Nanobody design against a NIPSNAP domain-containing protein from Actinomycetes

Target: MSTVQLRRYQVKSGEMEGFVERWHLVLPARQQYGFEVLFAFVDRSTNQFVWAVSYEGDSDDFDAAEKRLMESPEGAAIRAEYQAADHRGRLPVELLDDMFITKVDVLHQIWPTT

Starting nanobody, numbered sequentially along its chain: QVQLVESGGGLVQPGGSLRLSCAASGFTIDNSIIAWFRQAPGKEREGVSWLYTEDDYTTYVDSVKDRFTISRHNANNTVYLQMNMLKPEDTAIYYCAAIDFDDRGNGISIKRYWGQGTQVTVSS

Backbone model:
């Protein structure tokens, strides 16, 4: 049984490449802690970045694993990247017009069957 | 309904100190990034300091590290920027901003709010 979290980002015009570069920097730490990236897409028609992660277990297992990651040295590197201002004094969240991150207990996986 | 109200700006000599305040109303700062930005004449607005209210993590641009301290006081829903060892290059309009992580039932999104700004002038 796997738990999935979907993340959607409406990126400001001209900022997608920088946003994706910063995203790549945090990926290894998540993989080390058992999170699997199901997909990651840039939708150029809407200028959205969309990606999903899964973890083996239920939503409580997912939340516990994320806590272990974020309390770890590797999680500190993730926080540092998401909290690092660029040369213009902008955080990654400031490159966005909007975002939506699903709660981990909301998505119902219909395929593959679990 | 959401308001951010800054206070504490003024004129100070180099090496002096000021404490800026940002009082938030219309939302609770429990799951937010509260930030101070500044804009010097003829320059783009730049971030100065951020407080992540979920875990009280703080961060700063390099030019203000060890001189500026962001903090909060939950009883009055207020965030502070203590500015020490002020330099002429710190002269700017300082803005309080909030990025509120809005719980929309089945997910989390963001809302952004800005204060009106307070002038800080550092000159001999």
């Amino acid at each position: 049984m796997s738990t999935v979290q979907l993340r959607r980002y409406q990126v400001k015009s001209g900022e997608m490449e920088g946003f994706v570069e910063r995203w790549h920097l945090v990926l290894p730490a998540r993989q080390q802690y058992g999170f699997e990236v199901l997909f990651a897409f840039v939708d150029r028609s809407t200028n959205q970045f969309v990606w999903a992660v899964s973890y083996e277990g239920d939503s409580d297992d997912f939340d516990a694993a994320e806590k272990r990651l974020m309390e770890s040295p590797e999680g500190a590197a993730i926080r540092a990247e998401y909290q690092a201002a660029d040369h213009r004094g902008r955080l990654p969240v400031e490159l966005l017009d909007d975002m939506f991150i699903t709660k981990v207990d909301v998505l119902h996986q219909i395929w593959p069957t679990t | 309904q959401v308001q951010l109200v800054e206070s504490g700006g003024g004129l100070v000599q180099p090496g002096g100190s000021l404490r800026l305040s940002c009082a938030a109303s219309g939302f609770t700062i429990d799951n937010s990034i509260i930030a101070w930005f500044r804009q010097a004449p003829g320059k783009e607005r730049e971030g100065v300091s951020w407080l992540y209210t979920e875990d009280d993590y703080t961060t700063y641009v390099d030019s203000v590290k060890d001189r500026f301290t962001i903090s909060r006081h939950n009883a009055n829903n207020t965030v502070y920027l203590q500015m020490n060892m002020l330099k002429p290059e710190d002269t700017a309009i300082y803005y309080c901003a909030a990025i509120d992580f809005d719980d929309r039932g089945n997910g989390i999104s963001i809302k952004r709010y800005w204060g009106q700004g307070t002038q800080v002038t550092v000159s001999s």

All structures here are computed rather than measured, so every effect on binding is a prediction.

Round 1. Probably, Tyr52→Asp + Tyr57→Ile + Arg104→Asn + Arg112→Glu leaves the binder holding the target far less tightly. In the starting design, both CDR2 tyrosines rest against target Gln83. In CDR3, Arg112 hydrogen-bonds to the backbone of target Val93, Leu96 and Asp97, while Arg104 has no lasting partner. The variant cannot be placed reliably, so no single substitution can be blamed, and the start remains the working design.

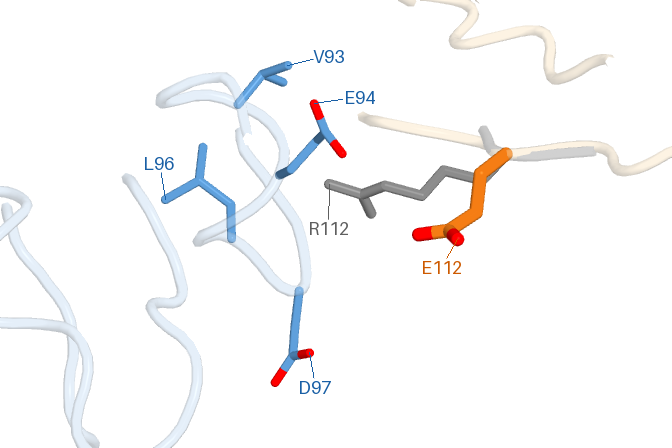
Arg112→Glu, overlaid on the earlier pose near target Val93, Glu94, Leu96 and Asp97, with the old side chain gray, the new one orange and target residues blue. Only one of the repeated predictions is pictured each time, with dashes for its possible hydrogen bonds; the text counts only contacts that most of the models share.

Round 2. As far as predicted binding goes, Gly107→Pro + Arg112→Asn is severely detrimental. CDR3 Gly107 only grazes target Phe100 through Lys103, but its neighbors pair with the target backbone, an arrangement that a rigid proline might distort. Asparagine may also be too short to reach Arg112's partners. No dependable pose emerges, and both are dropped.

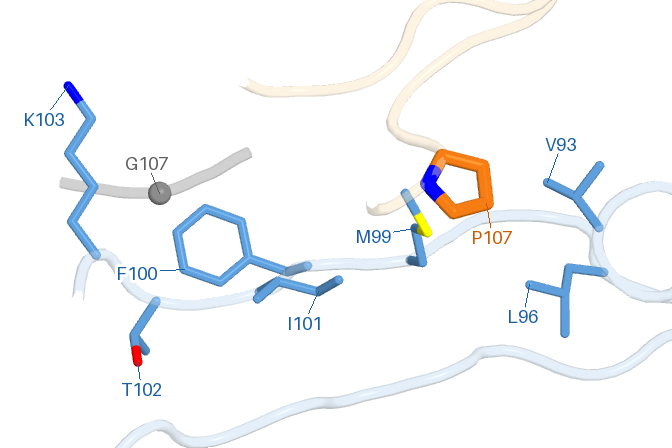
Gly107→Pro, overlaid on the earlier pose beside target Phe100, Ile101, Thr102 and Lys103.

Round 3. In the presence of Trp50→Ile + Tyr52→Asn + Gly107→Arg + Ile110→Glu, modeled binding appears greatly diminished. CDR2 Trp50 covers target Ala85, Gly89 and Leu91, Tyr52 meets target Gln83, and CDR3 Ile110 lies on target Asp98 and Met99. Removing two rings and putting an acid beside an aspartate could each be costly. With the pose uncertain, these effects cannot be separated from that of Arg107, and none is kept.

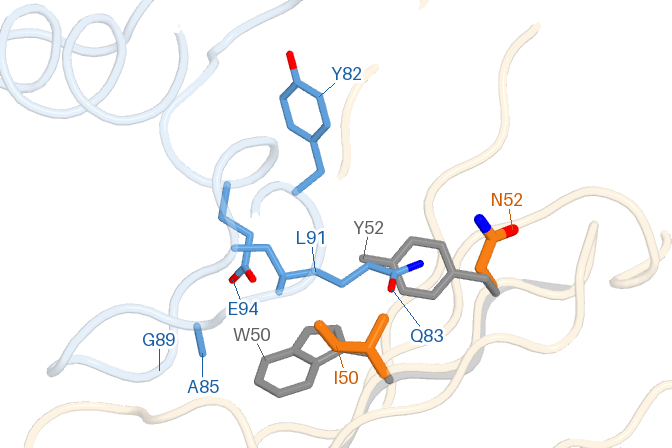
Trp50→Ile + Tyr52→Asn, overlaid on the earlier pose near target Gln83, Ala85, Gly89 and Leu91.

Round 4. Due to Tyr57→Phe + Gly107→Asn, the predicted interaction is reinforced. Phe57 keeps the contact with target Gln83, suggesting that the hydroxyl is dispensable, and Asn107 adds a hydrogen bond to target Thr102. Binder Trp50 now also reaches target Glu94, which binder Phe37 leaves, and binder Tyr52 reaches target Leu91. Binder Asp103 trades its salt bridge with target Lys103 for a backbone hydrogen bond. Both substitutions enter the working design and share the credit.

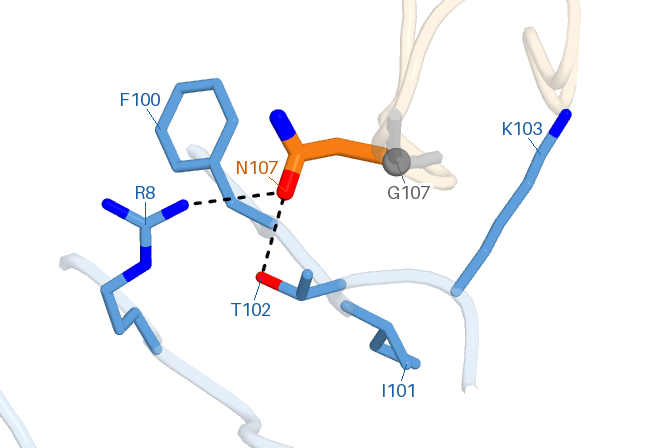
Gly107→Asn beside target Phe100, Ile101, Thr102 and Lys103.

Round 5. Computed binding after Asp103→Glu + Gly105→Tyr is worse than that of the working design. In CDR3, Glu103 preserves the backbone hydrogen bond to target Lys103, but Tyr105 loses the one glycine made and finds no stable replacement. Binder Asn107 also lets go of target Thr102, though binder Ile110 gains a backbone hydrogen bond to target Asp98. This stretch of loop may need glycine's flexibility, and the pair is discarded.

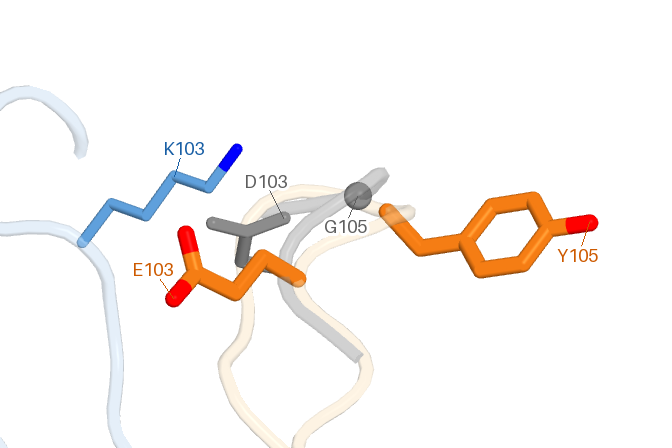
Asp103→Glu + Gly105→Tyr near target Lys103.

Round 6. Probably, Asn107→Met + Ser109→Met leaves the binder attached much more weakly. Asn107 hydrogen-bonds to target Thr102, and Ser109, also in CDR3, sits against target Phe100. Methionine offers neither residue's polar group, so greasy bulk alone may not suit this face of the loop. No trustworthy pose is available to check that, and the working design stands.

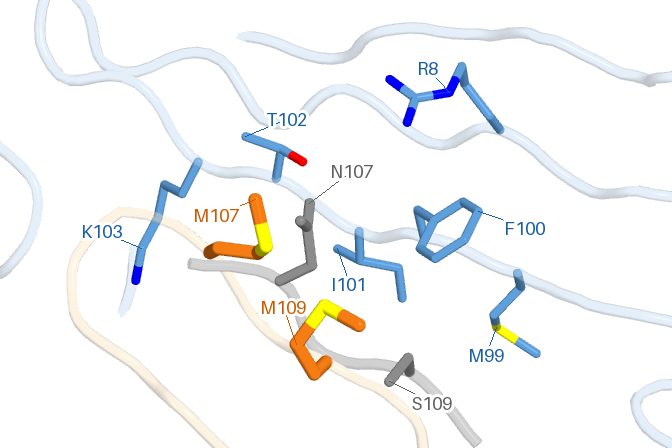
Asn107→Met + Ser109→Met near target Met99, Phe100 and Thr102.

Round 7. As far as modeled binding goes, Ser109→Arg is beneficial. Arginine keeps the contact with target Phe100 and adds a salt bridge to target Asp98. Those two side chains project from the same face of a strand, which plausibly suits a long aliphatic stem with a positive tip. Binder Asn107 also settles onto target Phe100 and Ile101, and binder Phe101 onto target Val93. The gain belongs to this lone substitution, which is carried forward.

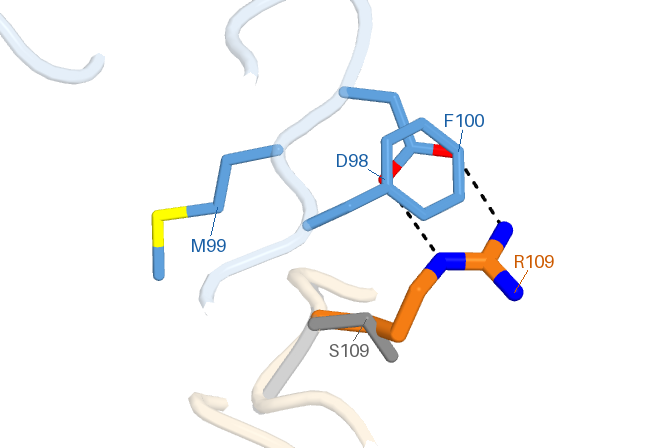
Ser109→Arg beside target Asp98, Met99 and Phe100.

Round 8. In the presence of Thr59→Asp + Ile108→Pro, predicted binding appears sharply reduced. CDR2 Thr59 merely brushes target Gln83, whereas CDR3 Ile108 hydrogen-bonds backbone to backbone with target Ile101. Proline has no amide hydrogen and fits poorly in a paired strand, making it the likelier cause, though it is not tested alone. The model finds no convincing pose, and neither is retained.

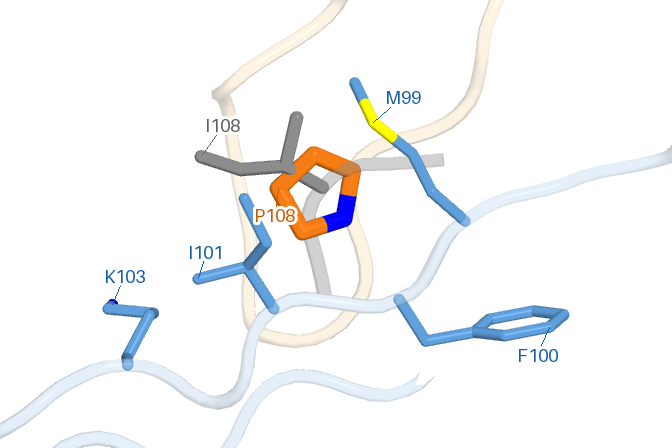
Ile108→Pro near target Met99, Phe100 and Ile101.

Round 9. Due to Tyr52→Leu + Phe101→Lys, the computed interaction is badly undermined. Tyr52 spans target Gln83 and Leu91, and CDR3 Phe101 lies against target Val93 and Met99. Leucine lacks the ring's flat surface, while lysine brings a charge to nonpolar neighbors. Either could explain the absence of a reliable pose, and the working design is unchanged.

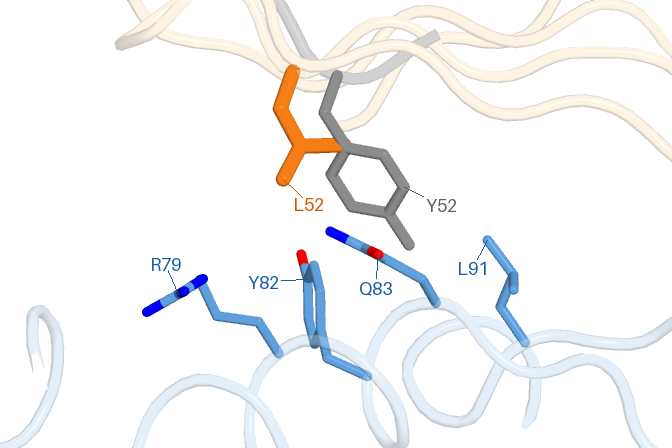
Tyr52→Leu near target Tyr82, Gln83 and Leu91.

Round 10. Predicted binding after Tyr52→Gly + Arg109→Ser falls far below that of the working design. Gly52 loses target Leu91 and hardly reaches Gln83, while Ser109 gives up the salt bridge to target Asp98 and most of the contact with Phe100. Binder Glu54, Phe57 and Thr59 find new contacts with target Arg79, Ala80 and Ala85, respectively, but these evidently do not compensate, and several other CDR3 contacts lapse. The pair, which undoes round 7 and removes a ring, is rejected.

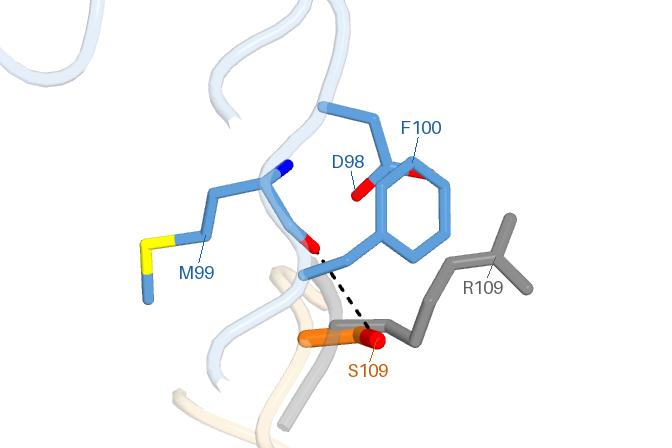
Arg109→Ser beside target Asp98, Met99 and Phe100.

Round 11. Probably, Phe101→Leu + Asp102→Gln + Asn107→Arg + Arg112→Glu leaves the binder gripping the target more tightly. The pose shifts. Arg107 leaves target Thr102 for a salt bridge with Asp98 while staying on Phe100, and binder Asn106 now pairs with the backbone of target Ile101. Glu112 replaces arginine's backbone contacts with a salt bridge to target Lys12, at the price of sitting near the like-charged target Glu94. Leu101 only skims target Val93, and position 102 has no steady contact before or after. Binder Phe37 picks up target Arg90, and binder Ile99 moves from target Val93 to Glu94. All four substitutions are kept, with none isolated. Arg107 and Glu112 both appeared in earlier rejected sets, so their value may depend on the accompanying residues and the pose.

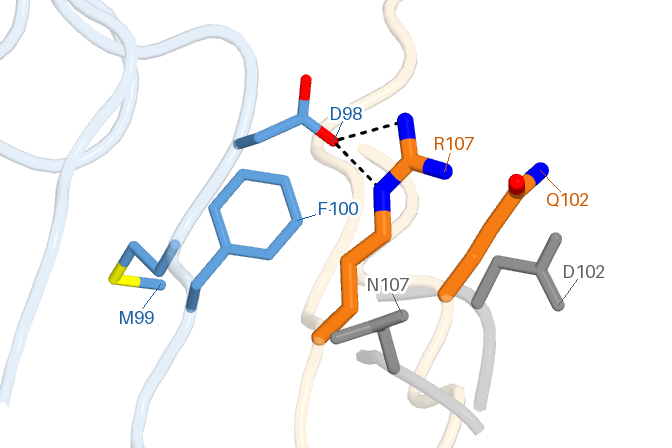
Asn107→Arg + Asp102→Gln near target Asp98, Met99 and Phe100, with the old binder overlaid on the new pose.

Round 12. As far as computed binding goes, Ile33→Thr is highly detrimental. CDR1 Ile33 nestles against target Leu91, which the smaller, more polar threonine scarcely reaches. Binder Trp50 also loses a hydrogen bond to target Glu94, and a regained salt bridge from binder Arg109 to target Asp98 does not make up the loss. Close nonpolar contact with this target leucine seems important, and isoleucine stays.

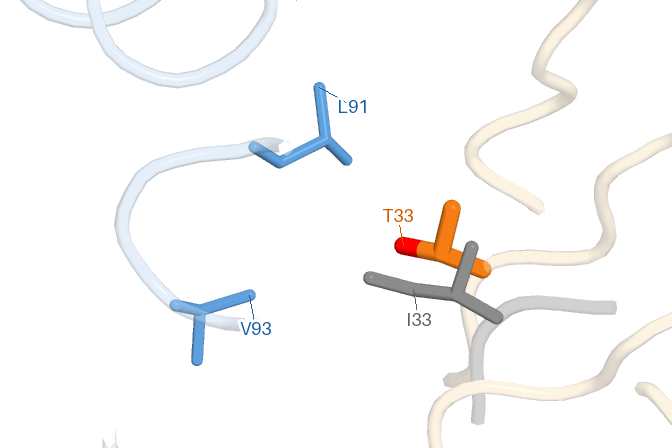
Ile33→Thr near target Leu91 and Val93.

Round 13. In the presence of Ile110→Leu, modeled binding appears much weaker. Ile110 fits against target Val93 and Leu96 through Met99, and pairs with the backbone of target Asp97. Leucine keeps most of these contacts but loses Leu96 and the backbone hydrogen bond. Binder Arg109 again bridges to target Asp98, and binder Glu112 escapes target Glu94, to no avail. Since the two side chains are isomers, shape is the likely issue, with beta-branched isoleucine better suited to an extended backbone. Ile110 remains.

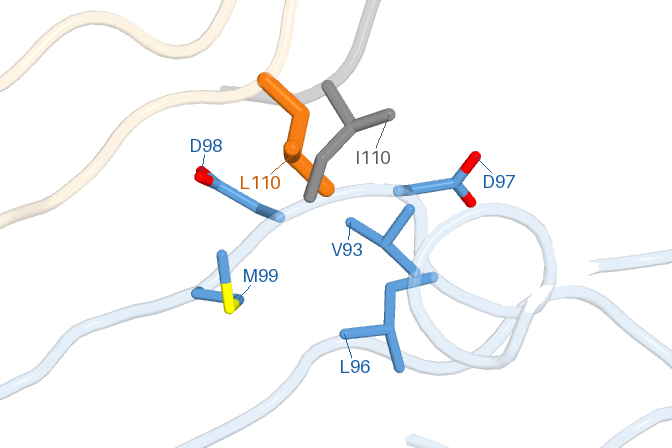
Ile110→Leu near target Val93, Leu96, Asp97, Asp98 and Met99.

Round 14. Due to Leu101→Val + Arg107→Gly, the predicted interaction is heavily undermined, and the pair is dropped. Leu101 has only slight contact with target Val93 to lose, whereas glycine removes Arg107's salt bridge to target Asp98 and its cover of Phe100. The start tolerates Gly107, so any need for a side chain here may be particular to the shifted pose. With no secure model of the complex, valine cannot be excluded as a cause.

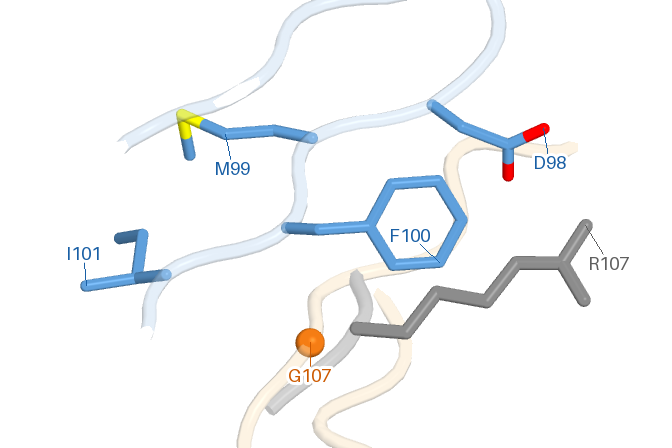
Arg107→Gly beside target Asp98, Met99 and Phe100.

Round 15. Modeled binding after Tyr52→Phe + Arg107→His is better than that of the working design. Phe52 retains target Gln83 and Leu91, consistent with the ring mattering more than the hydroxyl. His107 lies against target Asp98 and Phe100 and hydrogen-bonds to the aspartate, while binder Arg109 resumes the salt bridge. One histidine and one arginine may share this acid more comfortably than two arginines. Both substitutions are adopted, their separate contributions unknown.

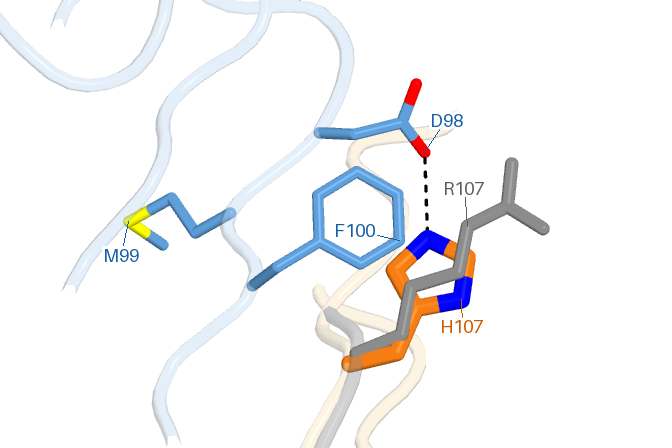
Arg107→His beside target Asp98, Met99 and Phe100.

Round 16. Probably, Ile33→Tyr + Ile99→Val leaves the binder holding on far less tightly. The local contacts do not explain it: Tyr33 keeps target Leu91 and adds a hydrogen bond to target Glu94, and CDR3 Val99 still touches Glu94. The losses are in the binder's framework. Phe37 slips from target Arg90 to Gly89, and Arg45 and Gly47 lose their backbone hydrogen bonds to those two target residues, respectively. The larger ring may push this loop away, but it is not tested alone. Neither substitution is kept.

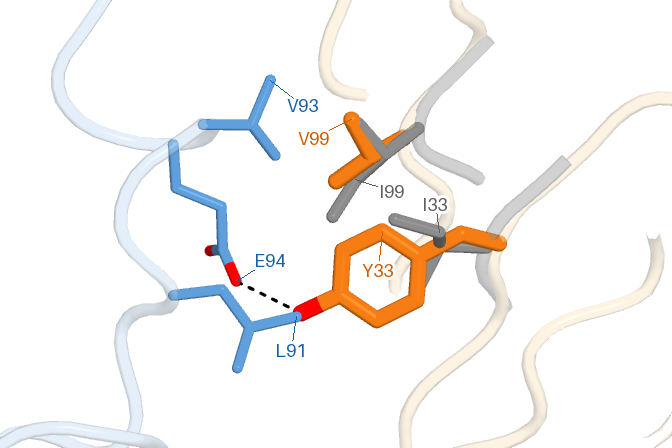
Ile33→Tyr + Ile99→Val near target Leu91, Val93 and Glu94.

The best design overall comes from round 15. It has a confidently modeled interface and is predicted to bind far better than the start, carrying Tyr52→Phe + Tyr57→Phe + Phe101→Leu + Asp102→Gln + Gly107→His + Ser109→Arg + Arg112→Glu.

Final sequence: QVQLVESGGGLVQPGGSLRLSCAASGFTIDNSIIAWFRQAPGKEREGVSWLFTEDDFTTYVDSVKDRFTISRHNANNTVYLQMNMLKPEDTAIYYCAAIDLQDRGNHIRIKEYWGQGTQVTVSS

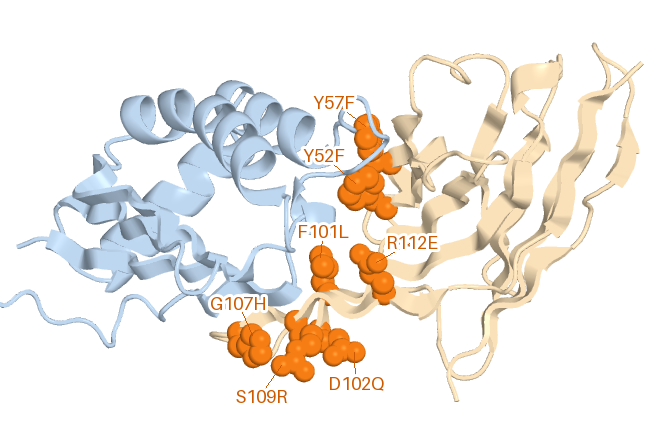
The final complex, with the target pale blue, the binder pale orange and side chains that differ from the start as orange spheres.

The predictions favor a CDR3 that runs along the target strand from Asp97 to Ile101, pairing backbones through binder Asn106, Ile108 and Ile110. Position 110 prefers isoleucine even over leucine. Target Asp98 and Phe100 favor side chains that combine packing with a hydrogen bond or positive charge, here His107 and Arg109. In the final pose, an acid at binder position 112 complements target Lys12.

Around target Gln83 and Leu91, the models favor isoleucine at binder position 33 and aromatic rings at 50, 52 and 57, with no hydroxyl needed on the last two. Framework Phe37, Arg45 and Gly47 hold target Gly89 and Arg90, and those contacts are worth preserving. The predictions argue against shrinking Ile33 to threonine and, less firmly because the evidence comes from combined substitutions, against enlarging it, removing the CDR2 rings, or placing proline in the paired stretch of CDR3.